# Mutating a nanobody against a DUF1320 protein

The starting design is a nanobody (VHH) modelled against a largely helical face of a DUF1320 domain-containing protein from Rhodobacterales.

Target: MDYTSQQELETRYGRRLLVDLTDRSDEPTGVIDAAIVSAAITSAQALVDGFLANHYALPLAEVPDLVAKVTRALVIYELHIYDAPEKIAAEEKKARETLKGIGEGKIRLPIAGVEPAEKPENDVRFTKRERPMSADSMKSYI

Starting nanobody: QVQLQESGGGLVQAGGSLRLSCAASGSSSSIYFWGWYRQAPGKQREFVAISYREIETPAGSVKGRFTISRDNAKNTVYLQMNSLEPEDTAVYYCNVGSFSSAYWGQGTQVTVSA

Numbering is sequential along each chain and follows no antibody scheme. The nanobody's CDR1 lies over target Ser43, Ala46 and Leu47, while CDR3 sits by target Ser43 and Glu78. CDR2 covers the target's hydrophobic Leu47, Phe51 and Leu74 and reaches its charged Glu92 and Arg96. The framework rests against target Gly50, Ala53 and Asn54.

Each mutant is made from, and compared with, the best nanobody so far, called the incumbent. All structures and effects come from computation, and none has been measured in an experiment.

## 1. Tyr32Trp + Tyr52Trp + Arg53Asp

Problem. In CDR1, Tyr32 touches target Ser43, Leu47 and Glu78. In CDR2, Tyr52 hydrogen-bonds to target Glu92, and Arg53 forms a salt bridge with it. What do two larger rings and a charge reversal do?

Solution. The mutant ranks far lower, and no reliable pose emerges. With three simultaneous mutations, the loss cannot be assigned to any one.

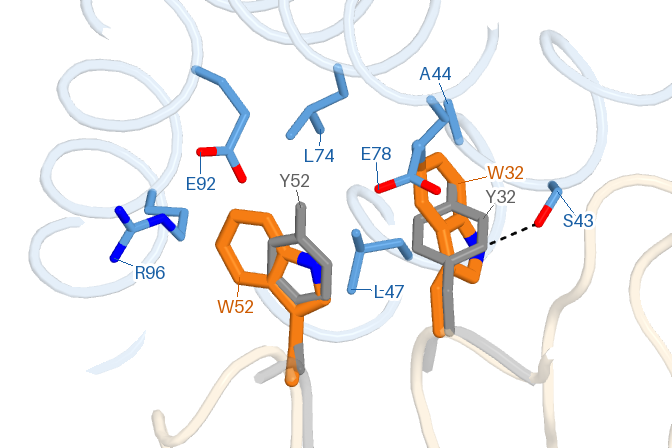
Tyr52Trp and Tyr32Trp near target Leu47, Glu78 and Glu92, with old side chains gray, new ones orange and target residues blue. The close-ups each come from a single predicted structure, whose polar contacts are dashed; only those that persist from model to model count as bonds in the text.

## 2. Arg53Glu

Problem. Besides pairing with target Glu92, the binder's Arg53 hydrogen-bonds to target Tyr77 and lies against the like-charged target Arg96. Does an acid suit this mixed site?

Solution. Predicted affinity falls steeply, and the nanobody's placement becomes uncertain. Repulsion from target Glu92 may outweigh any attraction to target Arg96.

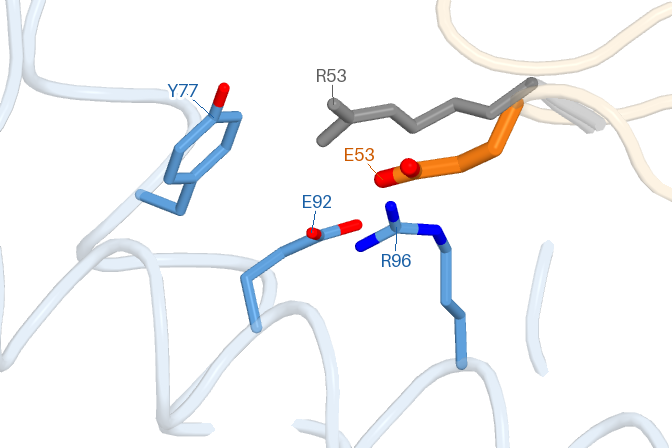
Arg53Glu, overlaid on the incumbent's pose, beside target Tyr77, Glu92 and Arg96.

## 3. Tyr52Leu

Problem. The binder's Tyr52 nestles among target Leu47, Phe51, Leu74 and Arg96 while hydrogen-bonding to target Glu92. Can leucine stand in?

Solution. The calculation strongly disfavors it and finds no convincing pose. Leucine lacks both ring and hydroxyl, so hydrophobicity alone appears insufficient.

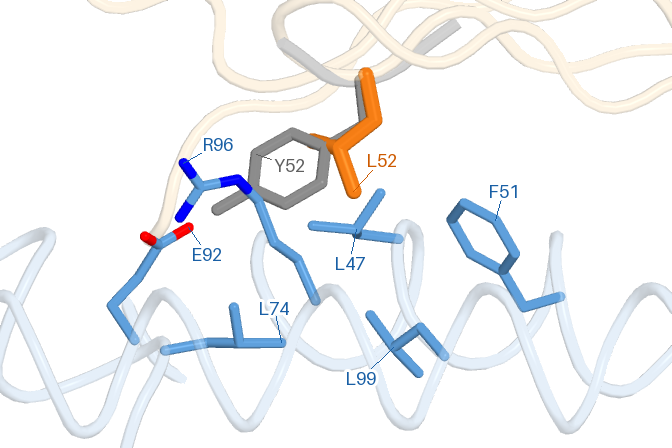
Tyr52Leu, overlaid on the incumbent's pose, among target Leu47, Phe51, Leu74 and Glu92.

## 4. Tyr32Arg

Problem. The binder's Tyr32 lies against target Ser43, Leu47 and Glu78. How does a positive charge fare beside that glutamate?

Solution. Predicted binding is much weaker, with no dependable pose. Any charge attraction probably fails to repay the lost ring packing against target Leu47.

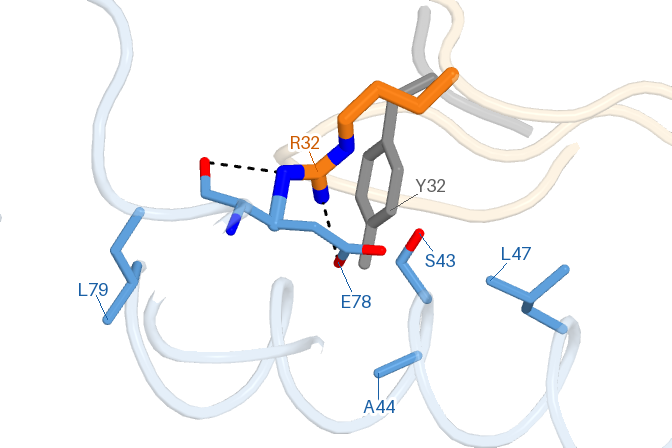
Tyr32Arg near target Ser43, Leu47 and Glu78.

## 5. Tyr52Arg + Gly97Ser + Ser101Phe

Problem. Arginine replaces the binder's Tyr52, which bonds to target Glu92. In CDR3, Gly97 and Ser101, which only graze target Ser43, both grow. What follows?

Solution. This mutant ranks far below the incumbent and cannot be placed reliably. A charge among the target's leucines and next to its Arg96 could be costly, though the CDR3 mutations may contribute.

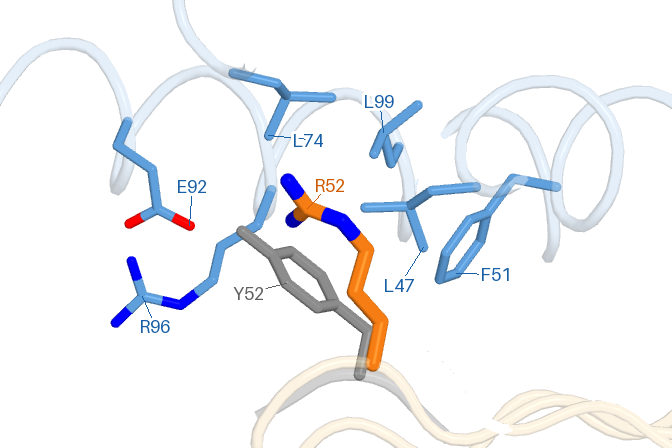
Tyr52Arg, overlaid on the incumbent's pose, near target Leu47, Leu74, Glu92 and Arg96.

## 6. Arg53Asn

Problem. The binder's Arg53 reaches target Tyr77, Glu92 and Arg96. What happens with a neutral amide that can still form hydrogen bonds?

Solution. Predicted affinity drops sharply, leaving the pose unresolved. Since asparagine carries no charge, repulsion alone cannot explain the losses here. The position seems to need length, positive charge or both.

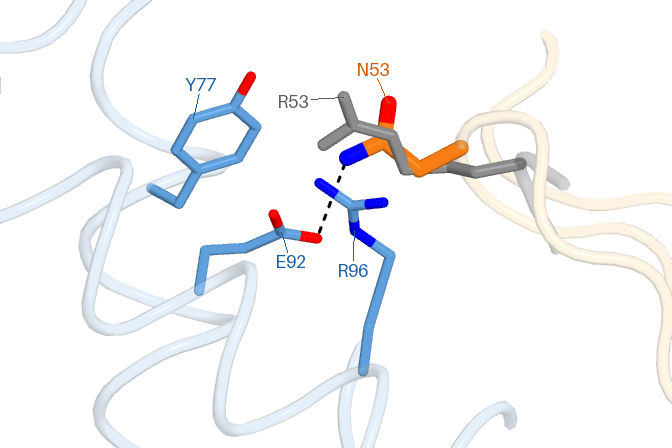
Arg53Asn beside target Tyr77, Glu92 and Arg96.

## 7. Tyr52Ser

Problem. The binder's Tyr52 offers its ring to target Leu47, Phe51 and Leu74, and a hydrogen bond to target Glu92. Is a small hydroxyl-bearing residue enough?

Solution. Serine is heavily disfavored, and no trustworthy pose results. It is probably too short to fill the space or reach the glutamate.

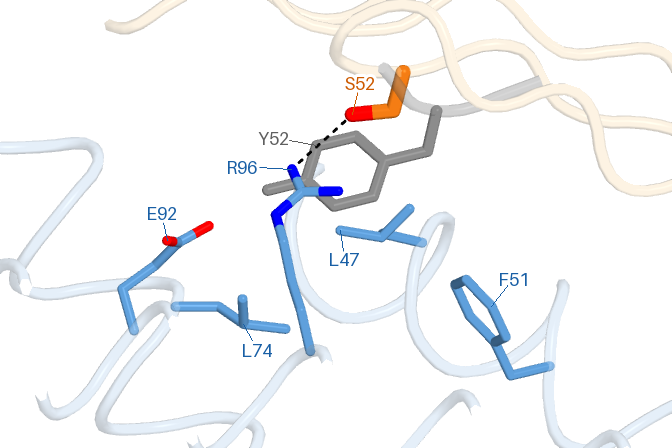
Tyr52Ser among target Leu47, Phe51, Leu74 and Glu92.

## 8. Ser100Val

Problem. In CDR3, Ser100 brushes target Ala39 and Glu78. Does a branched hydrophobic side chain make a difference?

Solution. The ranking is essentially unchanged, so the starting design remains the incumbent. Valine only skims target Ala39, suggesting that this side chain contributes little.

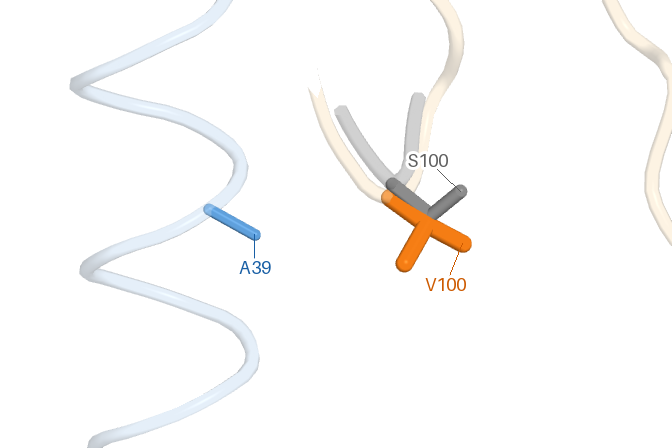
Ser100Val next to target Ala39.

## 9. Arg53Lys

Problem. The binder's Arg53 has a hydrogen bond to target Tyr77, a salt bridge to target Glu92 and a like-charged neighbor in target Arg96. How does lysine compare?

Solution. Predicted binding is stronger, and this mutant becomes the incumbent. Lys53 keeps the hydrogen bond and contacts all three residues, although the salt bridge goes. The pose shifts, and the binder's Tyr32 gains a hydrogen bond to target Ser43. A long cation with a smaller tip may let the whole interface settle better.

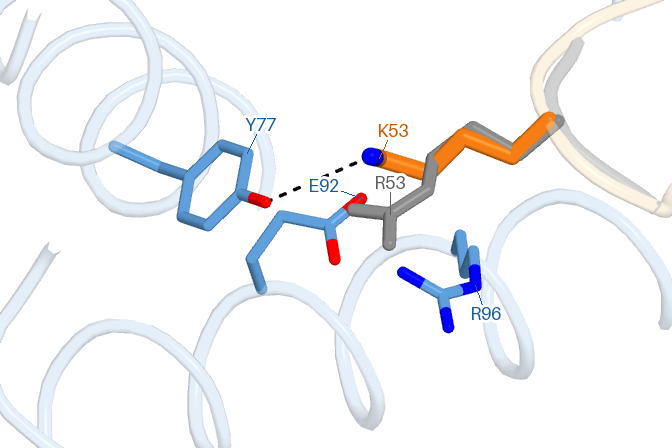
Arg53Lys beside target Tyr77, Glu92 and Arg96.

## 10. Phe99Asn

Problem. In CDR3, Phe99 leans on target Glu78. What comes of exchanging its ring for a small amide?

Solution. Predicted affinity rises greatly, and Phe99Asn joins Arg53Lys in the incumbent. Asn99 makes only faint contact with target Ala39, Ala40 and Glu78, which hardly explains the gain. Perhaps a bulky hydrophobic ring is a poor neighbor for the charged glutamate.

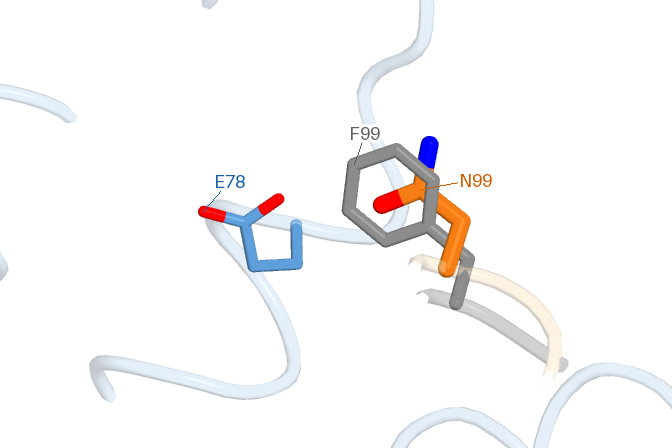
Phe99Asn next to target Glu78.

## 11. Phe33Trp

Problem. In CDR1, Phe33 covers target Ala46 and Leu47. What does a larger ring with a hydrogen-bond donor do?

Solution. Predicted binding stays about level, and the incumbent stands. Trp33 keeps the packing and hydrogen-bonds to the side chain and backbone of target Ser43. However, the binder's Tyr32 loses its bonds to that serine and to the backbone of target Ala44, so gains and losses plausibly cancel.

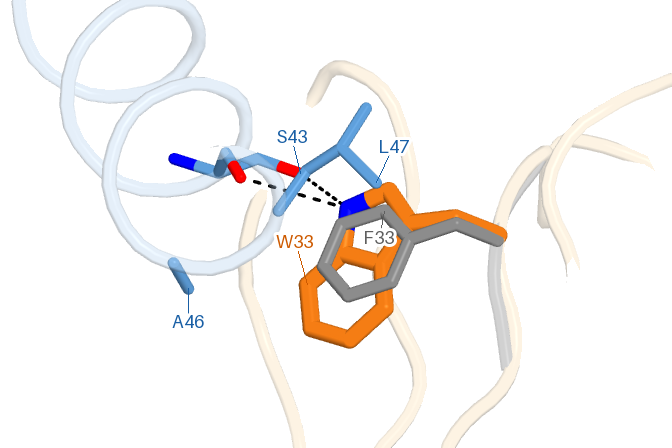
Phe33Trp near target Ser43, Ala46 and Leu47.

## 12. Tyr52Trp

Problem. The binder's Tyr52 still contacts target Leu47, Phe51, Leu74 and Arg96 and bonds to target Glu92. How does tryptophan fare as a single mutation?

Solution. It ranks much lower. Trp52 keeps the packing and adds target Leu99, but lacks the bond to target Glu92. Elsewhere in the binder, Lys53 gains a salt bridge to that glutamate and Thr57 leaves target Gly103. Tyrosine's particular shape and hydroxyl seem to matter more than extra surface.

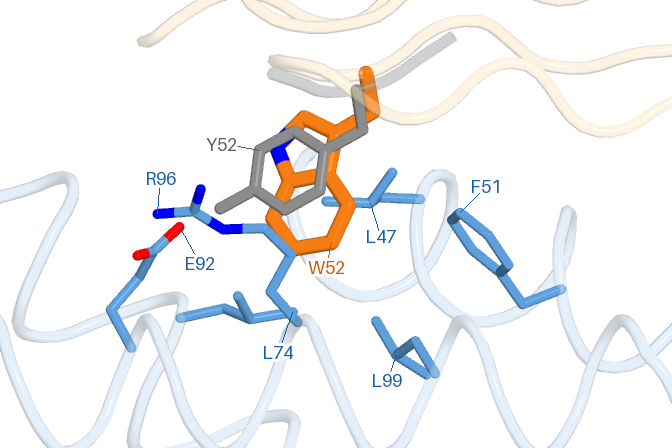
Tyr52Trp among target Leu47, Phe51, Leu74, Glu92 and Leu99.

## 13. Ser98Asn + Ser100Gly + Ser101Val

Problem. In CDR3, the backbone of Ser98 hydrogen-bonds to target Ser43. Its neighbor Ser100 grazes target Ala39, and Ser101 grazes target Ala39, Thr42 and Ser43. What does changing all three do?

Solution. The combination is strongly disfavored by the calculation. Gly100 makes a backbone hydrogen bond to target Glu78 and Val101 remains peripheral, but Asn98 holds no stable contact. The binder's Tyr32 also loses both hydrogen bonds. Disturbed bonding around target Ser43 is a likely cause, though no single mutation can be blamed.

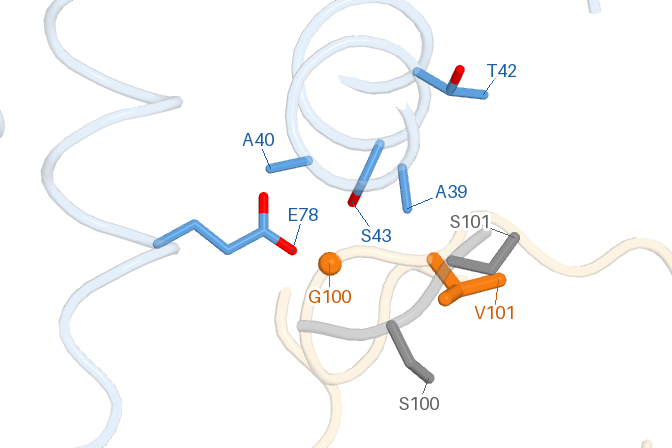
Ser100Gly and Ser101Val near target Ala39, Ser43 and Glu78.

## 14. Phe33Tyr

Problem. The binder's Phe33 rests on target Ala46 and Leu47. Does one added hydroxyl matter?

Solution. Predicted binding is far weaker. Tyr33 touches the same residues, but binder Ile50 loses contact with target Gly50, and binder Thr57 with target Gly103. Because tryptophan is tolerated, bulk alone is an unlikely cause. A hydroxyl at the ring's tip may fit poorly and nudge CDR2 aside.

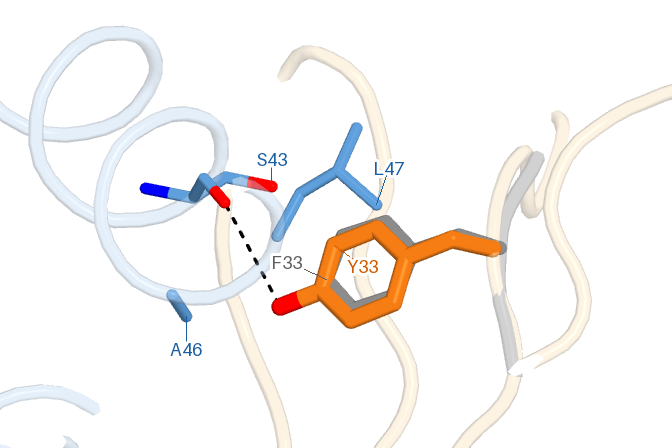
Phe33Tyr near target Ser43, Ala46 and Leu47, with the incumbent overlaid on the mutant's pose.

## 15. Thr57Asn + Pro58Tyr + Ser100Ala

Problem. In CDR2, Thr57 contacts target Gly103 and Pro58 just reaches target Asn54. In CDR3, Ser100 brushes target Ala39. How does this triple mutant rank?

Solution. It ranks higher, and all three mutations enter the incumbent. Asn57 hydrogen-bonds to target Asn54 and the backbone of target Gly50, while touching target Phe51 and Gly103. Tyr58 bonds to target Asn54 through its backbone, which now has the NH that proline lacks. Ala100 stays marginal.

In exchange, binder Phe47 and Gly60 lose their contacts with target Asn54, and binder Tyr52 leaves target Phe51. The new hydrogen bonds probably outweigh these losses, but the mutations' individual shares are unknown.

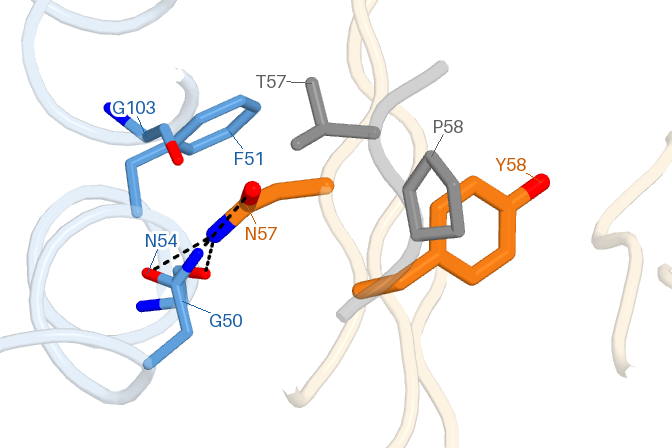
Thr57Asn and Pro58Tyr near target Gly50, Phe51, Asn54 and Gly103.

## 16. Tyr32Asp + Phe33Leu + Tyr52Asp

Problem. All three binder rings press on target Leu47. Tyr32 also hydrogen-bonds to target Ser43 and Ala44, and Tyr52 to target Glu92. What happens with two acids and a leucine?

Solution. Predicted affinity plunges, no credible pose remains, and the incumbent is kept. Lost aromatic packing and repulsion from target Glu78 and Glu92 could both contribute.

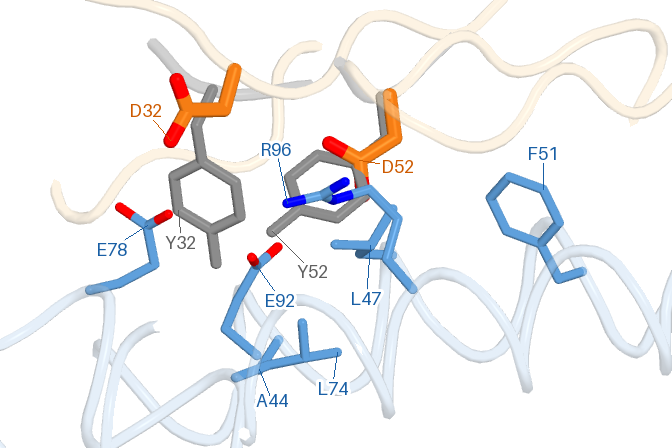
Tyr52Asp and Tyr32Asp, overlaid on the incumbent's pose, near target Leu47, Glu78 and Glu92.

## The resulting design and the target's preferences

The best design carries Arg53Lys + Thr57Asn + Pro58Tyr + Phe99Asn + Ser100Ala. It ranks far above the start, and its interface is predicted with confidence.

Final nanobody: QVQLQESGGGLVQAGGSLRLSCAASGSSSSIYFWGWYRQAPGKQREFVAISYKEIENYAGSVKGRFTISRDNAKNTVYLQMNSLEPEDTAVYYCNVGSNASAYWGQGTQVTVSA

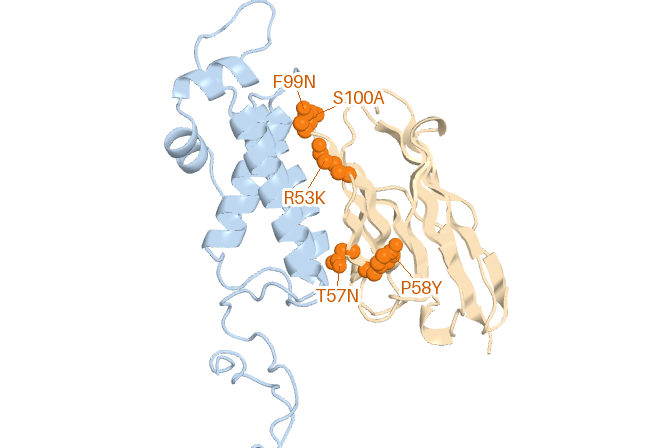
The final complex, with the target pale blue, the binder pale orange and the mutated side chains as orange spheres.

The predictions favor an aromatic core of binder Tyr32, Phe33 and Tyr52 around target Leu47, with both tyrosines making hydrogen bonds. Tryptophan is tolerated at binder position 33. Position 53 does best with a long, positive side chain, lysine ahead of arginine. The binder's Ile50 and Ile55 cover target Phe51, and its Glu54 pairs with target Arg96, though no mutant tests these three.

Around this core, the calculation favors polar contacts. In the final model, binder Asn99 bonds to the backbone of target Glu78, and the backbone of binder Ser98 bonds to target Ser43. The binder's Asn57 and Tyr58, favored as a set with Ala100, engage target Asn54.

The predictions argue against replacing the binder's Tyr52, even with tryptophan, and against arginine at position 32, tyrosine at 33, an acid or short amide at 53, and phenylalanine at 99. They also suggest weighing each new contact against those it displaces elsewhere.